Scientist: An isoleucine on one helix of the target, an HNH domain-containing protein from Microbacteriaceae, has several side chains of our nanobody gathered around it.

The target sequence is: MAGRDKSTKARQFRADMKAIWQAINQACGICGQATIDWDAPPNQPDSFELDHIHPLVRRPDLEFEPSNVRPSHHRCNRSRGAGRPMAVVGETSEAW

The starting nanobody is: EVQLVESGGGLVQAGGSLRLSCVASGIIFSTNAMAWYRQPPGNERDWVATIKRDTTVYADSVKGRFTVSRDNAKNTLYLQMNSLEPEDTATYYCWDFDTHIWGQGTLVTVSS

Structure prediction before any mutation:
């Protein structure tokens, strides 16, 4: 029964966060573009995904922390989920 | 370095008012979405209000009583809290959506 309660809480948390982000047209937290299609069906390239900044495998205690989530494009989320690291060494080129 | 510093908390009687400030440094303040959250003692952080440009959004529990605003020239986010209730007692945090940085918080205690 506990798994059902977690599933309901997870769906409500996602809906609550989506409503806040949609109201301000928040940019994708991965690519930075404010082009999420909030009304798209799931699994479209620009459809909304809730992204956990610290993955649940590492920090399950942060699953429902608003500071640990950001909106993302589905396509951006899939690219990140493949284990692709953030550019923590970062500014790699002086692109002109 | 990005930093957020909250201030303006304190002890206030129910029905009173308080204005919180959050001074941001190291960020471009005018384009980012920012929010206020609060954490009641022994509880999780709850969303209070969000501002991005001209758009403001409030939690139902504070709508009509709290007003979020900002001064881009001073890199400062404000929360005007009116008609305070004991249930508003919490540590209040500001949050930057792009950098995912919290401030250290400012405690608000509303006595009955």
């Amino acid at each position: 029964m506990a798994g059902r309660d977690k599933s309901t809480k997870a769906r409500q948390f996602r809906a609550d966060m989506k409503a806040i982000w949609q109201a301000i047209n928040q940019a994708c937290g991965i690519c930075g573009q404010a082009t999420i299609d909030w009304d798209a069906p799931p699994n479209q390239p620009d459809s909304f995904e809730l992204d956990h900044i610290h993955p649940l495998v590492r920090r399950p205690d942060l699953e429902f922390e608003p500071s640990n989530v950001r909106p993302s494009h589905h396509r951006c989320n899939r690219s990140r989920g493949a284990g692709r690291p953030m550019a923590v060494v970062g500014e790699t080129s002086e692109a002109w | 370095e990005v930093q957020l510093v909250e201030s303006g908390g304190g002890l206030v009687q129910a029905g009173g008012s308080l204005r919180l400030s959050c001074v941001a440094s190291g960020i471009i303040f005018s384009t980012n979405a920012m929010a206020w959250y609060r954490q009641p003692p022994g509880n999780e952080r709850d969303w209070v209000a969000t501002i991005k440009r001209d758009t403001t959004v409030y939690a139902d529990s504070v709508k009509g009583r709290f007003t979020v605003s900002r001064d881009n020239a001073k890199n400062t986010l404000y929360l005007q809290m009116n008609s305070l209730e004991p249930e508003d007692t919490a540590t209040y945090y500001c949050w930057d959506f792009d950098t995912h940085i919290w401030g250290q918080g400012t405690l608000v205690t509303v006595s009955s």

Colleague: That is I24, numbering sequentially along each chain rather than by an antibody scheme. The binder's T50, K52 and F97 meet it, while its framework reaches target K9, I20, P66 and S67. All structures and outcomes here are computed, and none has been measured.

Scientist: Characterise a variant with A to V at position 33, T to F at 50 and D to N at 98.

Colleague: Impaired predicted binding. Binder A33 and T50 lie by target I24, and D98 grazes target Q26. The added bulk may crowd that area, but the variant cannot be placed reliably.

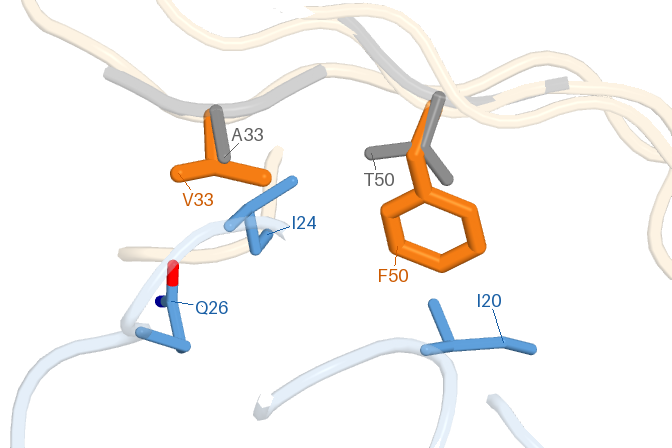
Mutations at 33 and 50, overlaid on the earlier pose near target I20, I24 and Q26, with old side chains gray, new ones orange and target residues blue. Only one of the repeated predictions is pictured each time, with dashes for its possible hydrogen bonds; the discussion ignores those that don't recur across predictions.

Scientist: Would T to F at position 50, F to I at 97 and H to T at 100 compromise the hold?

Colleague: Likely so, by prediction. The original residues touch target I24, W21 and I53. With all three replaced and the pose uncertain, none can be singled out.

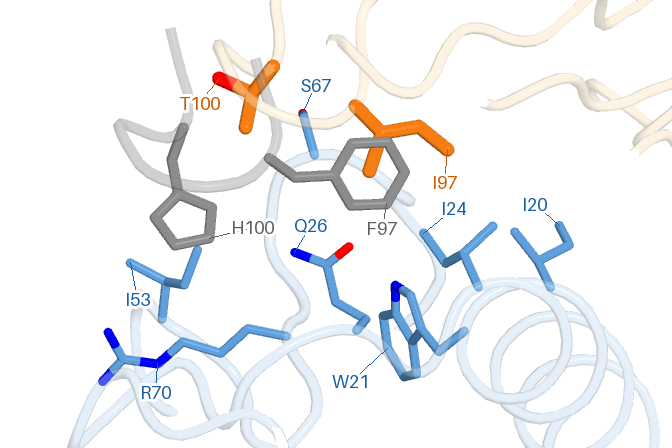
Mutations at 97 and 100 near target W21, I24 and I53.

Scientist: How does A to L at position 33 change affinity?

Colleague: The prediction lowers it. Alanine just brushes target I24 and Q26. Leucine may be too long for that space, though there is no dependable pose to check.

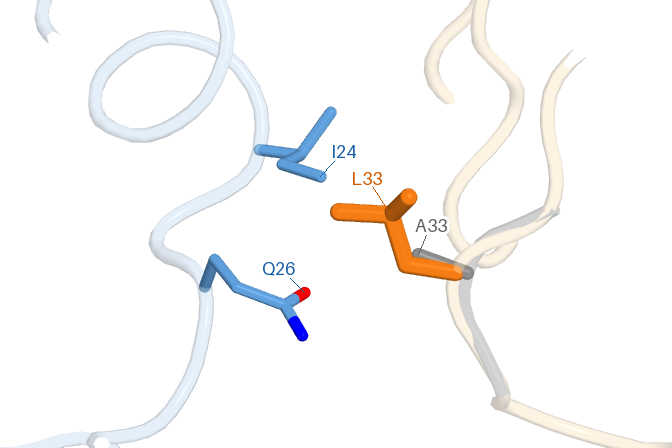
A to L at position 33, overlaid near target I24 and Q26.

Scientist: What is expected from D to Y at position 98?

Colleague: Probably diminished binding. This CDR3 aspartate only skims target Q26. Tyrosine trades its charge for a large ring, but the modelled placement is too uncertain to explain the loss.

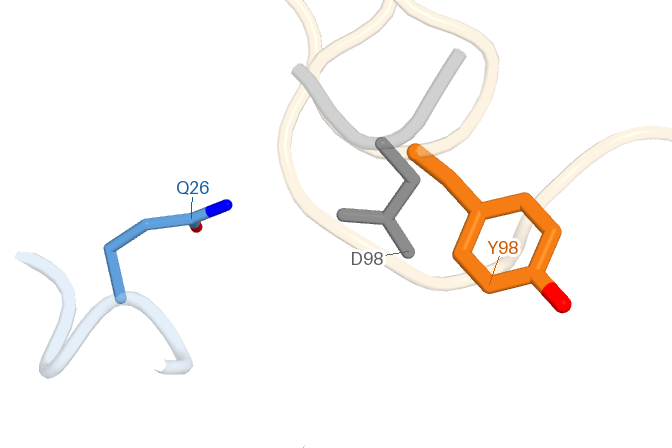
D to Y at position 98, overlaid near target Q26.

Scientist: Characterise H to P at position 100.

Colleague: Impaired binding is predicted, with no clear pose. Histidine rests against target I53. Proline has less reach and restricts the backbone, which may distort CDR3.

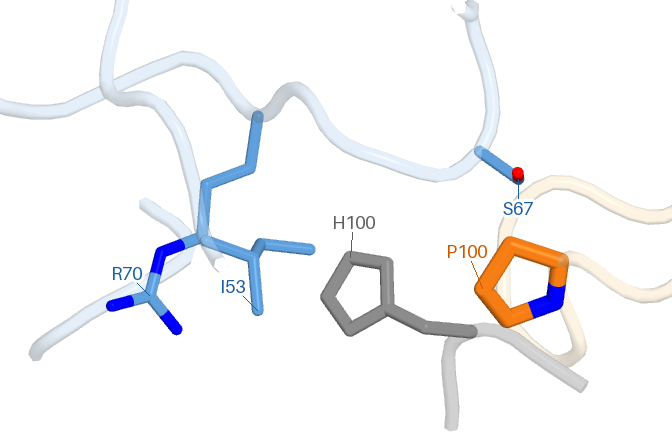
H to P at position 100 near target I53 and S67.

Scientist: Would N to R at position 32, M to L at 34 and H to K at 100 loosen the hold?

Colleague: Unlikely; the modelled hold tightens, and this becomes the working design. Lysine keeps the contact with target I53 and adds contact and a backbone hydrogen bond with S67, although binder T50, W95 and W102 lose some packing. Neither CDR1 position touches the target steadily, so lysine is a plausible cause, but it is not isolated.

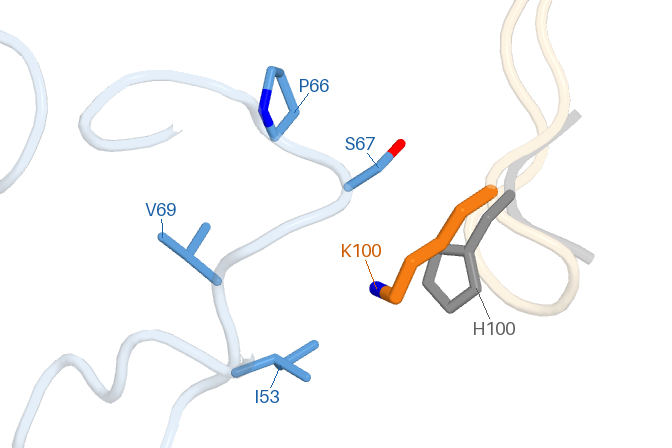
H to K at position 100 near target I53 and S67, with the old binder overlaid on the new pose.

Scientist: How do A to G at position 33, T to D at 55 and V to I at 57 change affinity?

Colleague: Predicted affinity falls sharply, and the pose becomes unreliable. Binder T55 and V57 sit by target A23, whose methyl group offers a charge nothing. Glycine may also loosen CDR1.

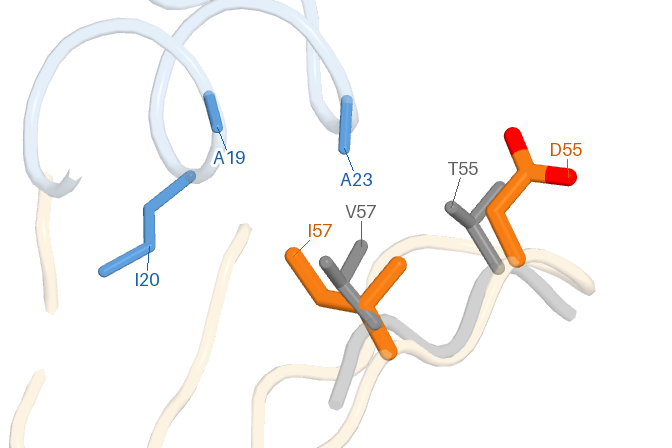
Mutations at 55 and 57 near target A19, I20 and A23.

Scientist: What is expected from T to I at position 55, F to R at 97 and K to S at 100?

Colleague: Probably much weaker binding. Binder F97 covers target I20, W21 and I24, a greasy surface that arginine presumably suits poorly, and serine lacks lysine's reach. No trustworthy pose confirms either idea.

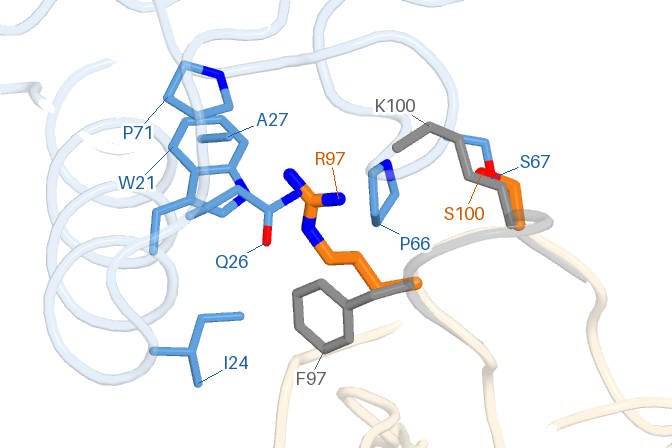
Mutations at 97 and 100, overlaid near target W21, I24 and S67.

Scientist: Characterise A to V at position 33, T to D at 50 and F to G at 97.

Colleague: Severely impaired predicted binding, without a settled pose. Glycine removes the ring covering target I20 and I24, and aspartate brings a charge beside them. Either could outweigh whatever valine does.

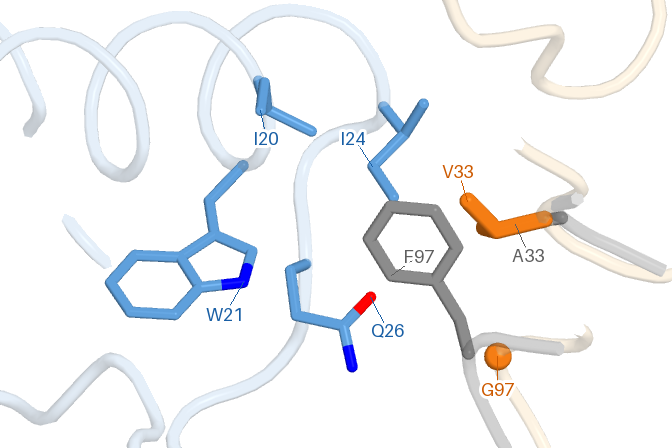
Mutations at 33 and 97, overlaid near target I20, W21 and I24.

Scientist: Would K to S at position 100 alone compromise the hold?

Colleague: Yes, the predicted hold weakens. Lysine lies along target I53 and S67, and serine is probably too short to replace it, though its placement is uncertain.

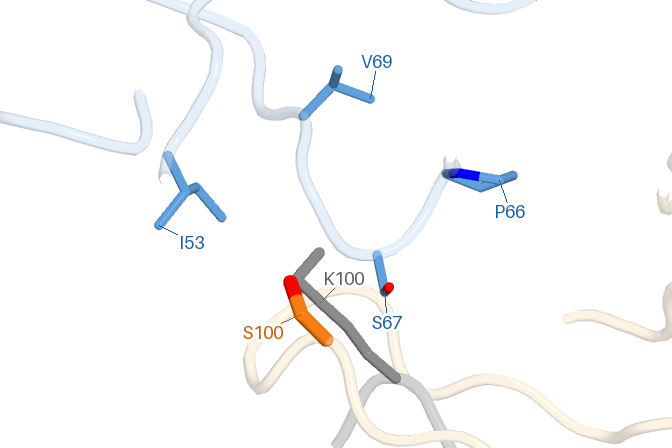
K to S at position 100 near target I53 and S67.

Scientist: How does F to M at position 97 change affinity?

Colleague: It raises predicted affinity greatly, and the working design takes it. Methionine keeps target I24 but gives up I20 and W21. Elsewhere, binder D46 gains a salt bridge with target K9, W47 meets D16, and V57 meets A19. A flexible, still hydrophobic side chain may let the whole face seat better.

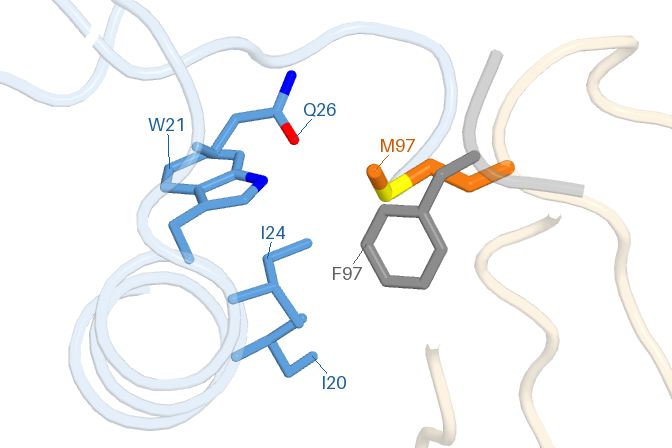
F to M at position 97 near target I20, W21 and I24.

Scientist: What is expected from K to R at position 100?

Colleague: Probably much diminished binding. Both residues touch target S67 and hydrogen-bond to its backbone, so the contacts don't explain it. Keeping the charge is apparently not enough.

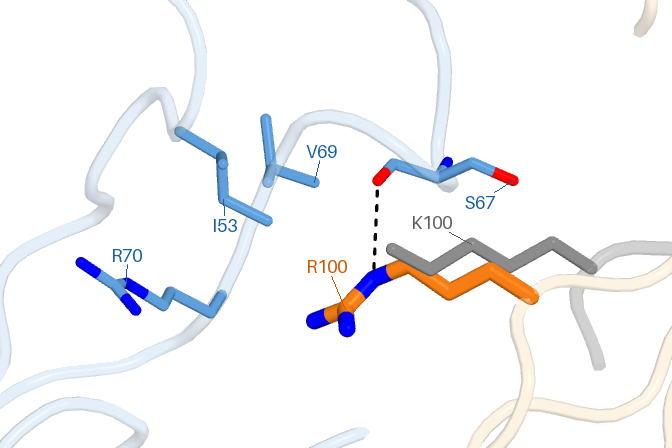
K to R at position 100 near target I53, S67 and V69.

Scientist: Characterise T to V at position 50.

Colleague: Impaired binding, as modelled. Valine still meets target I20, but binder D46 loses its salt bridge with K9 and nears the like-charged target D16. Binder K100 also switches its hydrogen bond from target S67 to V69. Replacing a hydroxyl with a methyl seems to disturb distant contacts.

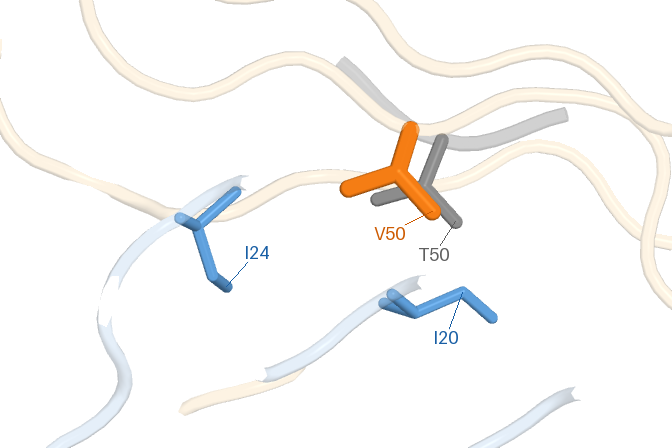
T to V at position 50 near target I20 and I24.

Scientist: Would F to V at position 29, A to V at 33 and R to G at 53 compromise the hold?

Colleague: Unlikely; the hold is predicted to tighten, so all three join the working design. V33 nestles against target I24, which alanine only grazed, while binder positions 29 and 53 make no lasting contact before or after. Valine may fill a small gap, but it also appeared in losing variants and cannot take sole credit.

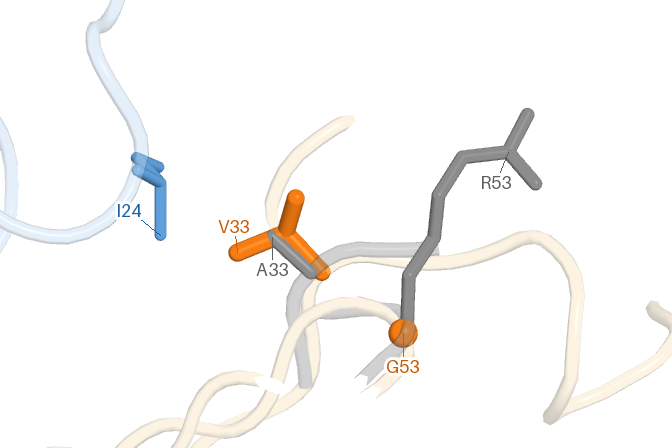
Mutations at 33 and 53, with target I24.

Scientist: How do T to N at position 50, V to I at 57 and W to D at 95 change affinity?

Colleague: They lower it steeply in the prediction, leaving no credible pose. Binder T50 and V57 meet target I20 and A23, while W95 leans on P66 and hydrogen-bonds to S67. Losing that broad ring could be costly, though the mutations are confounded.

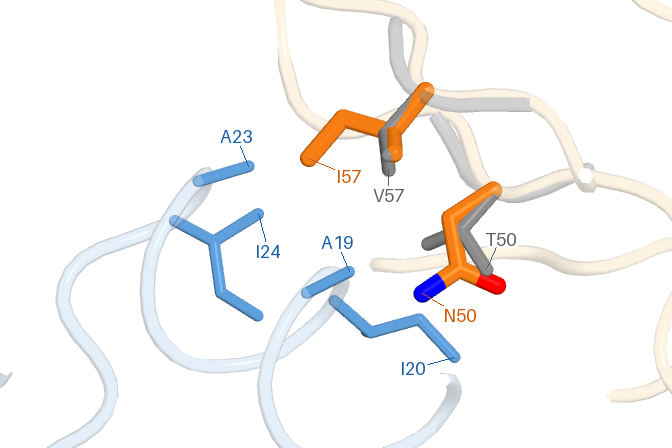
Mutations at 50 and 57, overlaid near target I20 and A23.

Scientist: What is expected from T to D at position 55 alone?

Colleague: Probably far weaker binding. Threonine now sits against target A23, whereas aspartate keeps no steady contact. A carboxylate likely prefers water to that nonpolar surface.

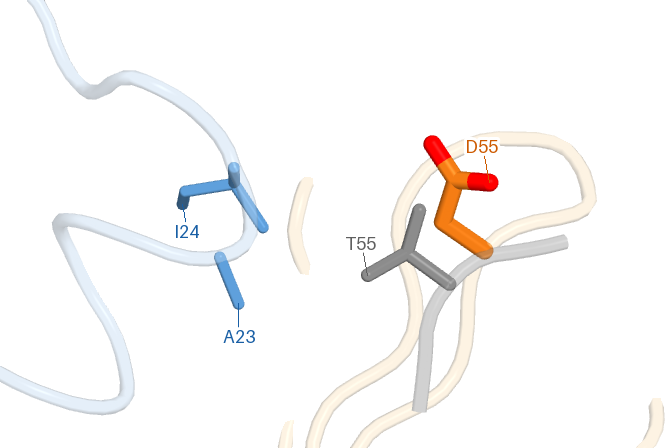
T to D at position 55 near target A23 and I24.

Scientist: Characterise K to R at position 52, M to S at 97 and D to P at 98.

Colleague: Heavily impaired predicted binding. Binder K52 lies against target I24, M97 now only brushes I24 and Q26, and D98 has no stable partner. The pose is too doubtful to apportion blame.

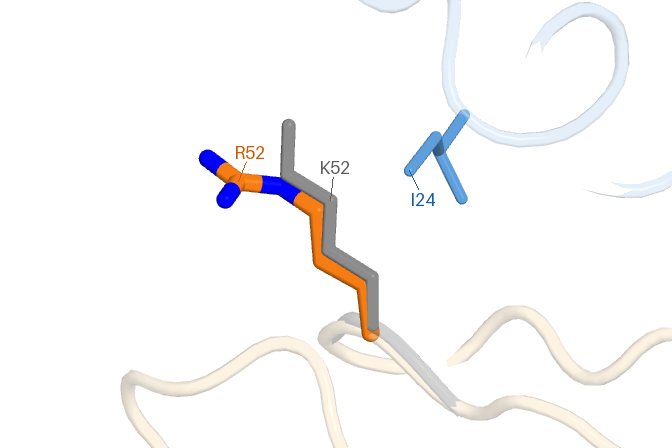
K to R at position 52, overlaid near target I24.

Scientist: Would M to S at position 97 by itself compromise the hold?

Colleague: Yes, the predicted hold weakens greatly. Serine loses even methionine's light touch on target I24 and Q26, and the binder shifts. Methionine may support the seating more than its contacts suggest.

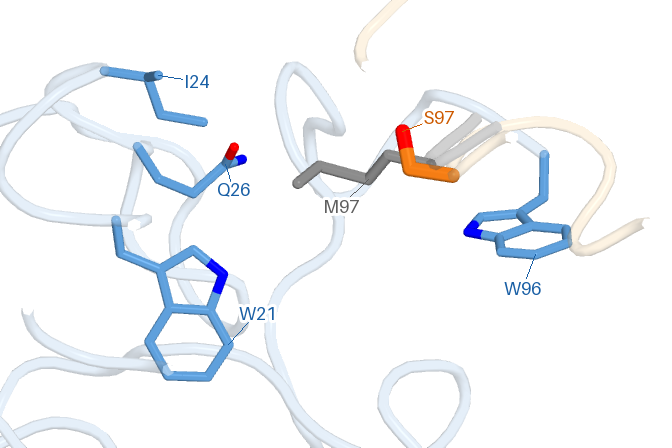
M to S at position 97 near target W21, I24 and Q26.

Scientist: How do V to A at position 33, G to R at 53 and K to H at 100 change affinity?

Colleague: These reversions lower predicted affinity markedly. Alanine only skims target I24, and histidine touches I53 and S67 without lysine's hydrogen bond. The binder shifts, gaining contacts at target I24 and Q26, but its E44, R45 and D46 all release K9. That loss may outweigh the gains.

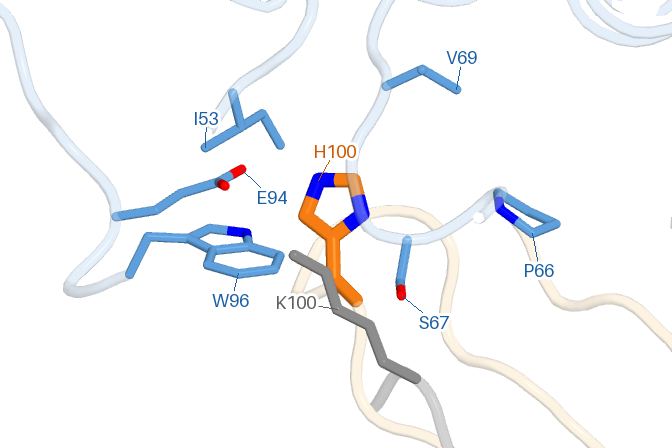
K to H at position 100 near target I53, P66 and S67.

Scientist: Which design comes out best overall?

Colleague: The working design, carrying V29, R32, V33, L34, G53, M97 and K100. It is predicted to bind far better than the start, with a confidently modelled interface.

Its sequence is: EVQLVESGGGLVQAGGSLRLSCVASGIIVSTRVLAWYRQPPGNERDWVATIKGDTTVYADSVKGRFTVSRDNAKNTLYLQMNSLEPEDTATYYCWDMDTKIWGQGTLVTVSS

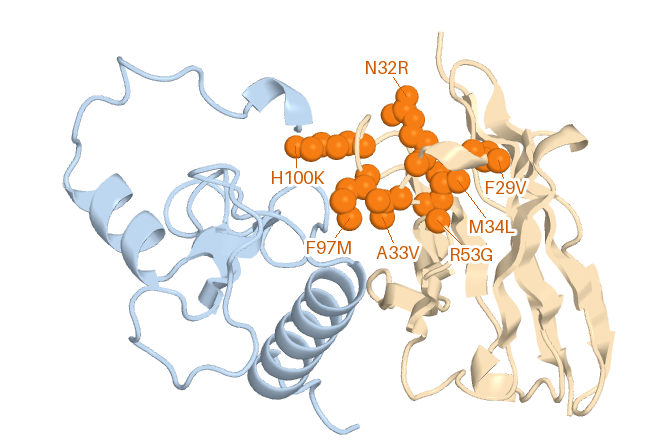
The final complex, with the target pale blue, the binder pale orange and side chains that differ from the start as orange spheres.

Scientist: So what does this target want from a binder?

Colleague: The predictions favor modest, uncharged side chains against the target helix bearing I20, A23 and I24: valine at binder positions 33 and 57, and threonine at 50 and 55. The binder's W47 and K52 add packing there, and flexible methionine at 97 does better than phenylalanine or serine.

At the target's P66 and S67, they favor keeping the aromatic Y37, W95 and W102, with lysine at 100 bonding to the S67 backbone. The binder's polar framework stretch from N43 to D46 holds target R4 and K9, including a salt bridge from D46 to K9.

They disfavor aspartate at 55, leucine at 33, valine at 50, tyrosine at 98, and proline, serine or even arginine at 100. Similar chemistry is no guarantee here, and a new local contact may not repay losing the hold on target K9.